A histidine at the very end of the chain stood out in the binding site of this target, a bacterial DUF4332 domain-containing protein. The site was otherwise rich in lysines and arginines, and it faced an acidic, 79-residue helical minibinder. All structures and binding effects here were computed rather than measured, and could be mistaken.

Target sequence: MSNKITDIEGIGPAYSTKLAEVGIHTVEELLSKGASREGRNHLAQVTGLDEKRILKWVNMADLFRIKGIASQFAELLKASGVSTVKELQHRRADHLREKLMEVNAEKNLTKAIPSLSTVEDFIEQAKNLSPVISH

Starting binder: MIELTDDELELVEEFREEYREYRKELDPPEGLSEETARDMAINQLLDFIEEKGRDDIDSDTAEEMALLALRLVREEENQ

A model of the two together, with the target as the first chain:
């Protein structure tokens, strides 16, 4: 349920240490602290990164709210045009799965594509989660 | 008011084509709140400029680019 902050692509030991100094140890805490533009600007200041990169991390943390989602699949979702739970809830499962297959054939981000019923479950979970990120 | 350069406007036109196709994948597109539509456009534009190697464009400018593209696509849809 609770993912480590380093499950997010690009967060290595150095950035993990900086985030821990401001109370961020889990993806849930990153999502909470980075949900607002003001919060992301603060994290950008702490890490020395530009706010856009912080937002990418926060979007990934948001996707991890979906139970059963693997880190590599979250990366595939992003590459397929789904950056957040809010975006996922508005996708058509059959069309999304076709897109995931197409993108993964090109980028090879995952070994397998989840079944249609699994994609449908992820979308249903997304519809039951509140949007939290603002810009 | 952020004034976009000619290069940034060219990127907006290119993104607009991709974003028009992206909106066809939504179910249903008419059910989006104004806030959701804006947030989606921003995230899609950020992915687009990253793929183009344009991380030099700052967040405020990128947001303006995304909102312009969204406005133009919605104007087309209302015709």
């Amino acid at each position: 349920m609770s993912n480590k902050i380093t499950d997010i692509e690009g967060i290595g030991p150095a950035y993990s240490t900086k985030l821990a100094e401001v109370g961020i140890h889990t993806v849930e805490e990153l999502l909470s602290k980075g949900a607002s533009r003001e919060g992301r600007n603060h994290l950008a200041q702490v890490t020395g990164l530009d706010e856009k990169r912080i937002l990418k991390w926060v979007n990934m943390a948001d996707l991890f709210r979906i139970k059963g989602i693997a880190s590599q699949f979250a990366e595939l979702l992003k590459a397929s045009g789904v950056s957040t739970v809010k975006e996922l809830q508005h996708r058509r499962a059959d069309h999304l799965r076709e897109k995931l297959m197409e993108v993964n054939a090109e980028k090879n981000l995952t070994k397998a594509i989840p079944s249609l019923s699994t994609v449908e479950d992820f979308i249903e979970q997304a519809k039951n989660l509140s949007p939290v990120i603002s810009h | 008011m952020i004034e976009l350069t000619d290069d940034e406007l060219e990127l907006v036109e290119e993104f607009r084509e991709e974003y028009r196709e992206y909106r066809k994948e939504l179910d249903p597109p008419e059910g989006l709140s104004e806030e959701t539509a804006r947030d989606m456009a921003i995230n899609q534009l950020l992915d687009f400029i990253e793929e183009k190697g344009r991380d030099d464009i700052d967040s405020d400018t990128a947001e303006e680019m995304a909102l312009l593209a969204l406005r133009l696509v919605r104007e087309e849809e209302n015709q």

The binder's second helix ran from that histidine, H135, and the target's K86, E87 and H90 to its K52 and K56. The first helix and the following loop met the target around G81 and H90, and the third reached its R37. Each mutant was built on the working design, the best so far.

## Mutant 1: L32H

Against the target, L32H was predicted to perform on par with the working design. The binder's loop leucine had rested against the target's H90, and histidine did the same, so the swap was not kept.

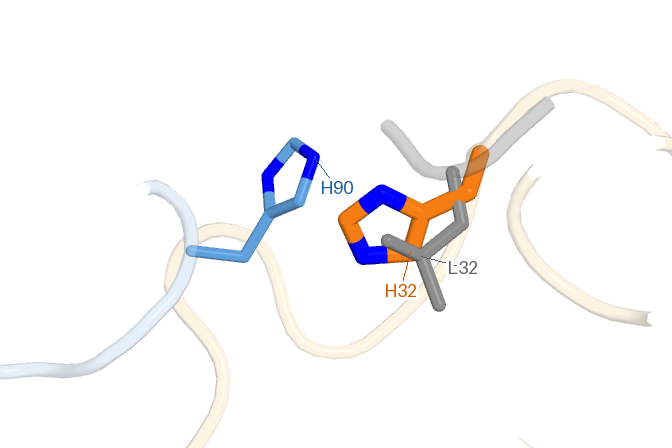
L32H beside the target's H90, with the old side chain gray, the new one orange and target residues blue. The close-ups each come from a single predicted structure, whose polar contacts are dashed; the description keeps to bonds found in a majority of the models.

## Mutant 2: L32Y

With L32Y, predicted affinity was maintained. The larger ring also leaned on the target's H90 and found no new partner, suggesting a position tolerant of varied shapes. Leucine stayed.

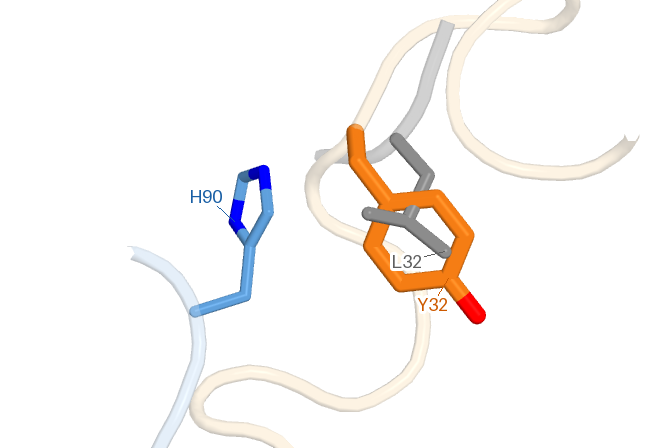
L32Y beside the target's H90.

## Mutant 3: E25R, L26V, I42Y

The takeaway for E25R, L26V and I42Y was that modelled binding held steady. At the end of the first helix, E25 had touched the target's R91 and hydrogen-bonded to H95. Arginine instead formed a salt bridge with the target's E102, but lay near the like-charged K99. Valine lost leucine's contact with H90, while tyrosine in the second helix reached the target's L55 as well as H135. Gains and losses may have cancelled, and none of the swaps was kept.

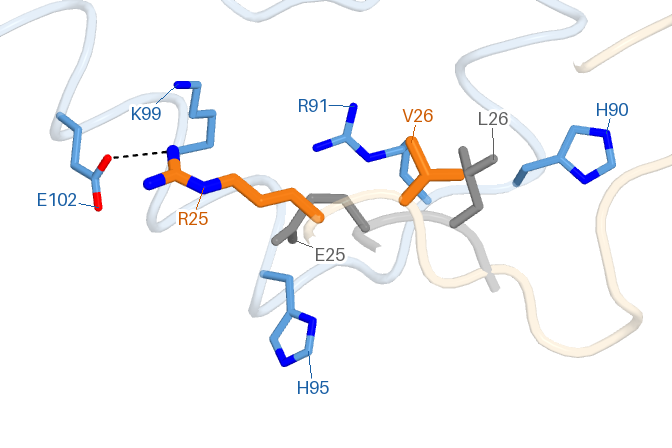
E25R and L26V with the target's H90, R91, H95, K99 and E102.

## Mutant 4: E35D, D39N, L46I

With E35D, D39N and L46I in its second helix, the binder was expected to bind about as before. Position 35 lost a faint contact with the target's K86. Neutral N39 gave up the salt bridge to that lysine but stayed against H135, and isoleucine met the target's K52 as leucine had. The bridge thus seemed dispensable here. The working design was unchanged.

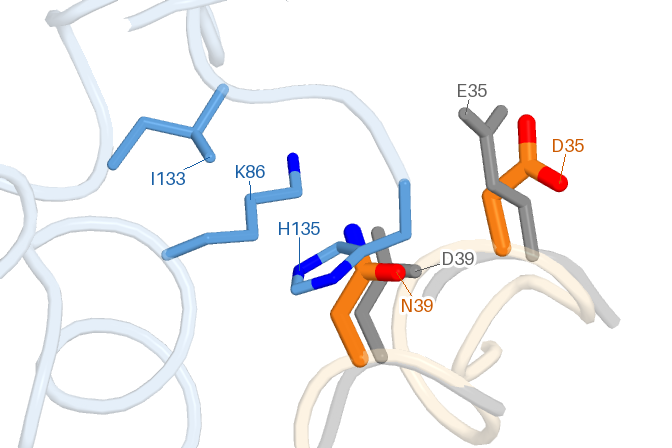
D39N and E35D with the target's K86, I133 and H135.

## Mutant 5: E25S, L26D, I49A

The E25S, L26D and I49A mutant was predicted to perform far worse than the working design. The original residues had touched the target's R91 and H95, H90, and K52, respectively. The mutant could not be placed reliably, so its contacts were unknown. Removing hydrophobic surface at both ends of the interface may have been too much.

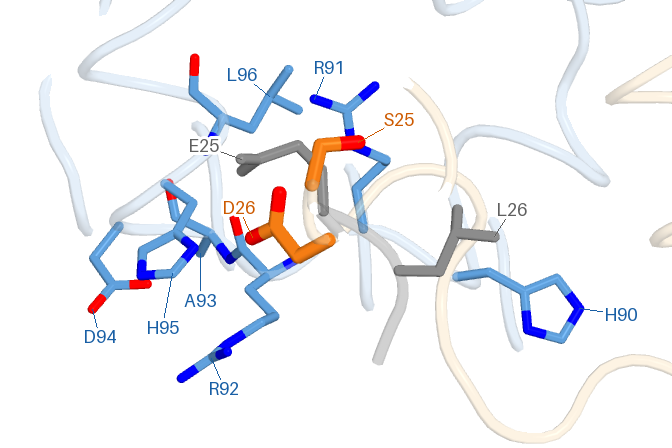
E25S and L26D laid onto the earlier design's pose, near the target's H90, R91 and H95.

## Mutant 6: S59M

With S59M, predicted affinity improved. Serine, at the start of the third helix, had hydrogen-bonded to the target's E51. Methionine lay against both E51 and K52 instead. Charged side chains have hydrocarbon stems, and covering them was probably worth more than an exposed hydrogen bond that water could replace. This mutant became the working design.

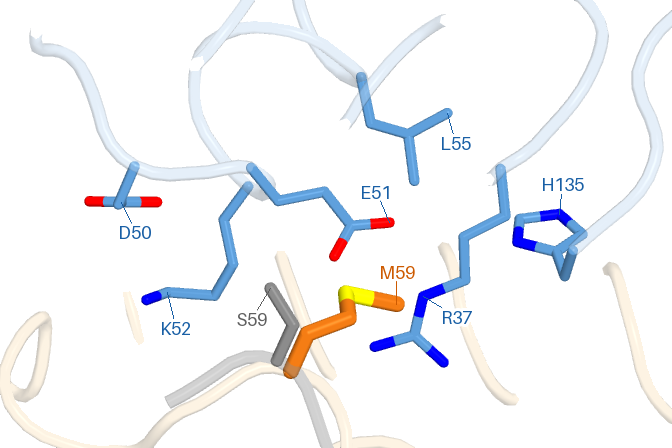
S59M among the target's R37, E51, K52 and L55.

## Mutant 7: E50K, M59P

For E50K with M59P, modelled binding deteriorated sharply, and no trustworthy pose emerged. The binder's E50 had paired with the target's K56, so lysine presumably put like charges together. Proline also lacked methionine's reach toward the target's E51 and K52. Either swap could have been responsible.

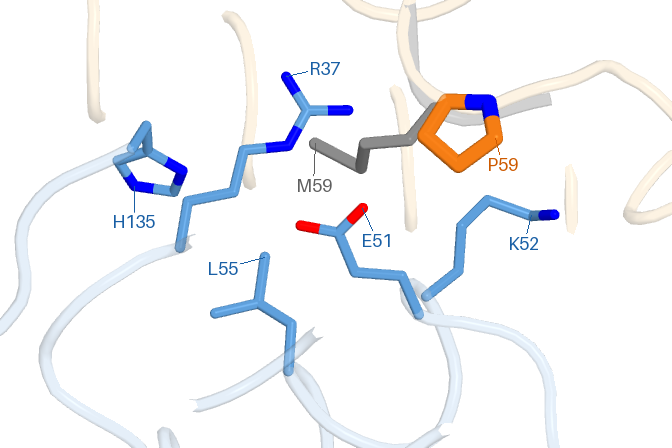
M59P laid onto the earlier design's pose, near the target's R37, E51 and K52.

## Mutant 8: Y22H, L46F, E63Q

With Y22H, L46F and E63Q, the binder was expected to hold the target more loosely. Y22 in the first helix had hydrogen-bonded to the backbone of the target's G81, which the shorter histidine only grazed. In the third helix, glutamine reduced a salt bridge with the target's R37 to a hydrogen bond. Phenylalanine added contact with the target's L55, but this and new polar contacts elsewhere apparently did not compensate.

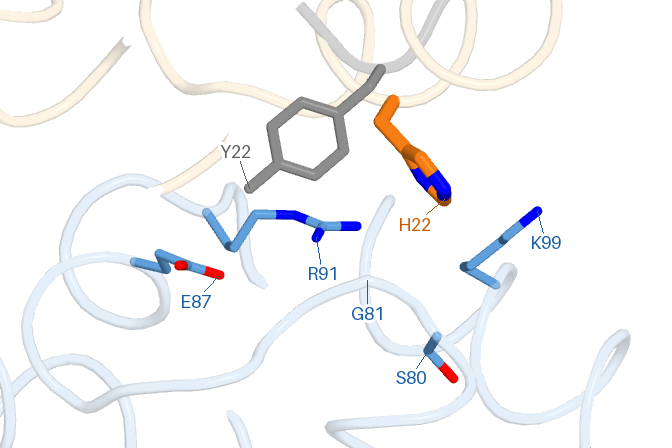
Y22H with the target's S80, G81 and E87.

## Mutant 9: L67E

L67E performed on par with the working design in the prediction. Neither residue at this third-helix position made a lasting contact with the target, so the extra negative charge had no partner. It was not kept.

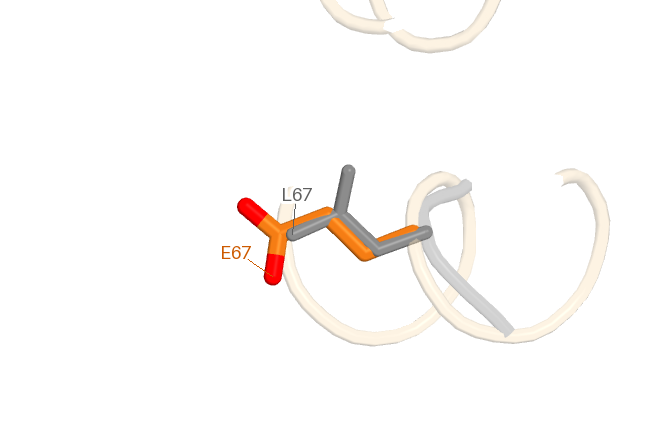
L67E, with no target residue close enough to be drawn.

## Mutant 10: M40F, I49L

With M40F and I49L, computed affinity improved. In the second helix, methionine had lain against the target's E87 and H90, and phenylalanine extended that contact to K86. Leucine lost isoleucine's contact with the target's K52. Elsewhere, the binder's T36 gained a hydrogen bond to K86 and its E50 a salt bridge to K78, while Y22 lost its bond to G81. The broad ring seemed the likelier source of the gain, though it was not tested alone. Both swaps entered the working design.

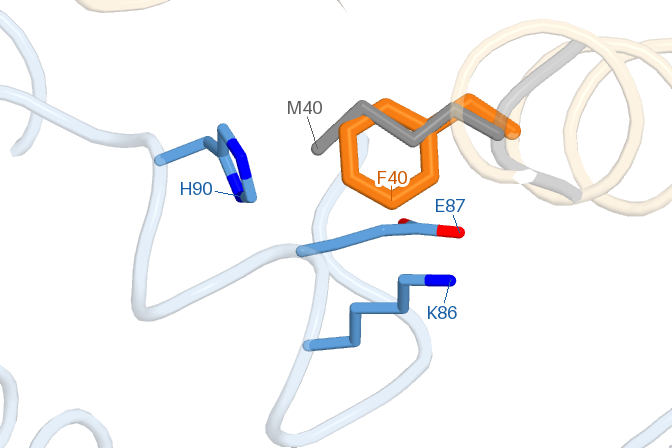
M40F against the target's K86, E87 and H90.

## Mutant 11: R38N, F40D, E50W

The takeaway for R38N, F40D and E50W was a steep fall in predicted binding. Asparagine lost arginine's contact with the target's H135. Aspartate gave up the ring's contacts with K86 and H90 and set a negative charge beside the target's E87. Tryptophan merely brushed the target's R53 and K56, where glutamate had formed salt bridges with K56 and K78. Poorer packing and poorer charge pairing plausibly both contributed.

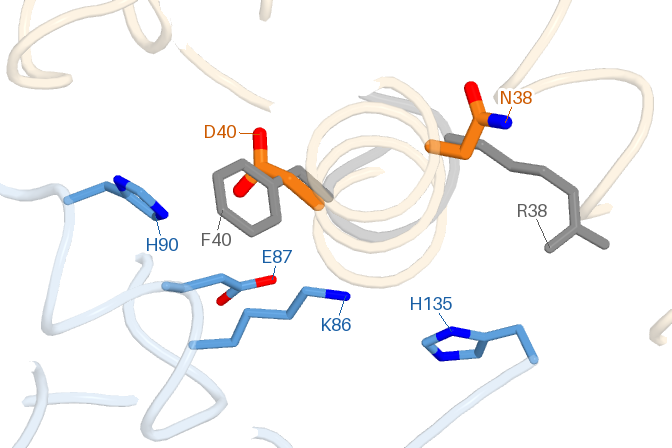
F40D and R38N with the target's K86, E87, H90 and H135.

## Mutant 12: D39N, F40L, I42L

With D39N, F40L and I42L, the binder was modelled as binding more loosely. N39 again lost the salt bridge to the target's K86, L40 retained only the contact with E87, and L42 scarcely reached H135. The binder's T36 also lost its hydrogen bond to K86. Because D39N had been tolerated in an earlier combination, reduced packing was the more likely cause.

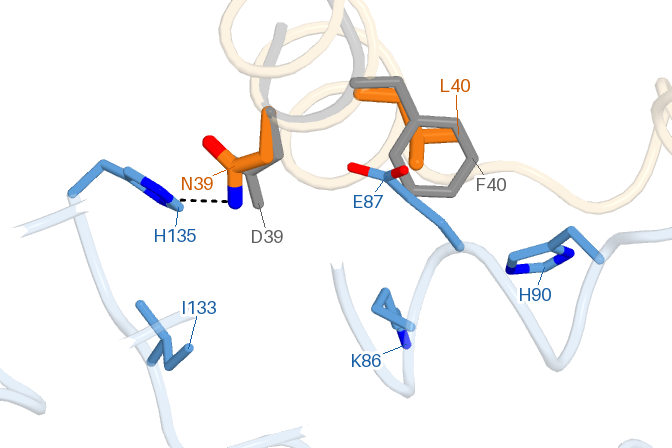
F40L and D39N with the target's K86, E87, H90 and H135.

## Mutant 13: L26A, D39P

The L26A and D39P mutant was predicted to fare far worse than the working design. Position 26 touched the target only lightly before and after. Proline stayed against the target's H135 but lost the hydrogen bond to it and the bridge to K86, and the binder's T36 left K86 too. Unlike asparagine, proline cannot donate a backbone hydrogen bond, so it may have distorted the second helix.

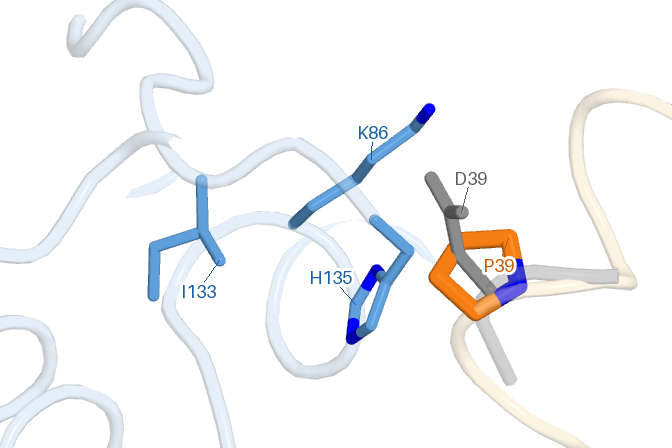
D39P with the target's K86, I133 and H135.

## Mutant 14: Q44R, L46A, D47E

With Q44R, L46A and D47E, predicted affinity improved. Glutamine had hydrogen-bonded to the backbone of the target's G81. Arginine lay against G81, hydrogen-bonded to S83 and formed a salt bridge with E87, an acid within this largely basic site. Alanine still touched the target's K52. E47 kept the hydrogen bond to S83 but rested against K78 instead of forming a salt bridge.

The binder's Y22 also gained a hydrogen bond to the target's E87, and L49 and the binder's E50 settled against K52, although T36 lost its bond to K86 and E50 its bridge to K78. Arginine offered an appealing explanation but was not isolated. All three swaps joined the working design.

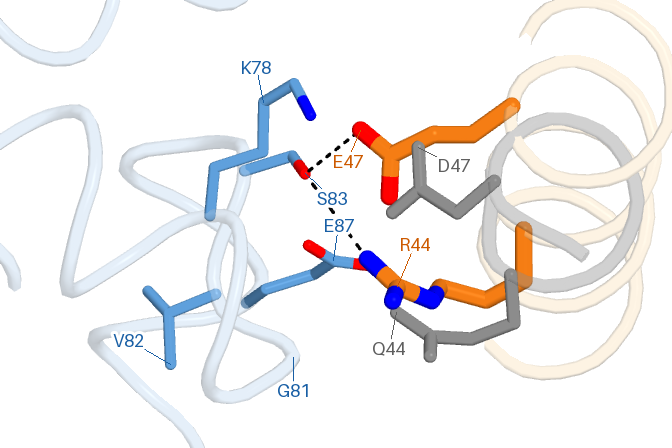
Q44R and D47E with the target's K78, G81, S83 and E87.

## Mutant 15: Y22N, R44K, E50M

For Y22N, R44K and E50M, modelled binding deteriorated greatly. The binder took a different pose, in which none of the new residues held a stable contact. Y22 and R44 had both engaged the target's E87, and the binder's E50 had paired with K56. Lysine preserved the charge at position 44, but with the other anchors gone too, this did not show whether it could replace arginine.

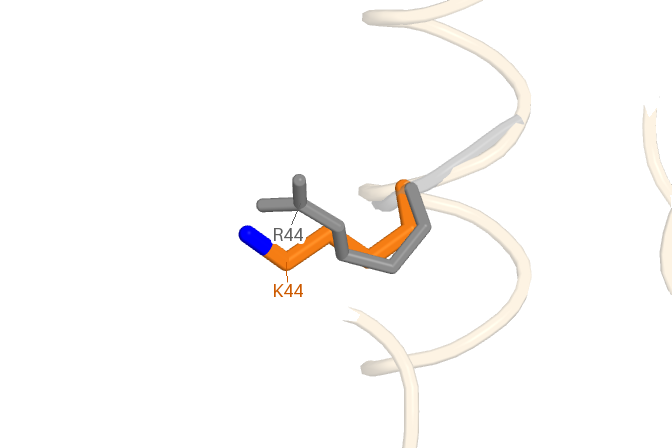
R44K, with the old binder laid onto the new pose and no target residue close enough to be drawn.

## Mutant 16: E47D, D55S, M59S

With E47D, D55S and M59S, the binder was expected to bind more loosely. Aspartate restored a salt bridge to the target's K78, and serine at loop position 55 removed a like-charge pairing with the target's D50. S59 hydrogen-bonded to the target's D50 and the backbone of K52, but gave up methionine's packing against R37, E51 and K52. The binder's Y22, L32 and A46 also lost contacts. The result fitted the earlier sign that covering this patch mattered more than hydrogen bonding to it.

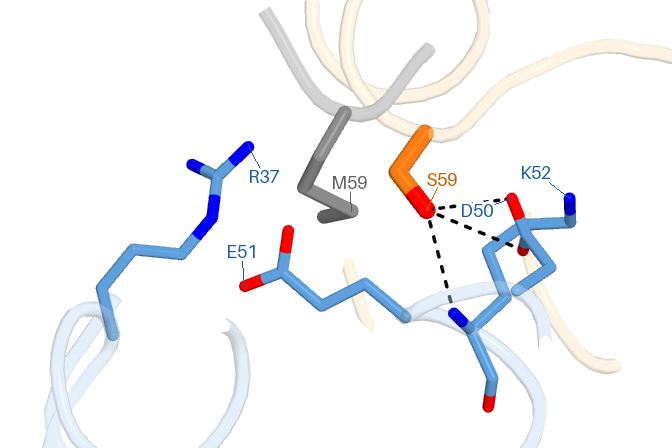
M59S with the target's R37, D50, E51 and K52.

## What the predictions favored

The best design was mutant 14, which carried M40F, Q44R, L46A, D47E, I49L and S59M. It was predicted to bind far better than the starting binder, with a confidently modelled interface.

Final binder: MIELTDDELELVEEFREEYREYRKELDPPEGLSEETARDFAINRLAEFLEEKGRDDIDMDTAEEMALLALRLVREEENQ

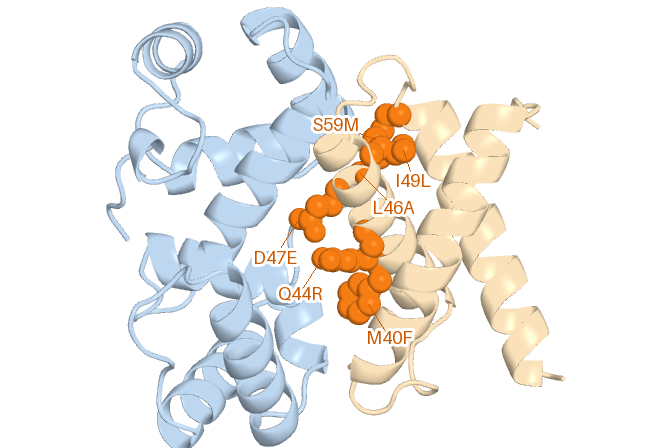
The final complex, with the target pale blue, the binder pale orange and side chains that differ from the start as orange spheres.

The predictions favored broad nonpolar side chains over the target's charged and polar ones: methionine at binder position 59 against R37, E51 and K52, and phenylalanine at 40 against K86, E87 and H90. Only the methionine's benefit was shown by a lone swap.

They also favored matching charge locally, with arginine at binder position 44 and tyrosine at 22 facing the target's E87, glutamate at 50 facing K56, and acids at 60 and 63 facing R37. Position 32 accepted varied side chains, 46 needed little bulk, and an acid at 67 made no clear difference.

Judging from combined swaps, the changes to avoid were proline in the second helix or at 59, a smaller or acidic residue at 40, and loss of the glutamate at 50, which was replaced only in mutants predicted to bind far worse.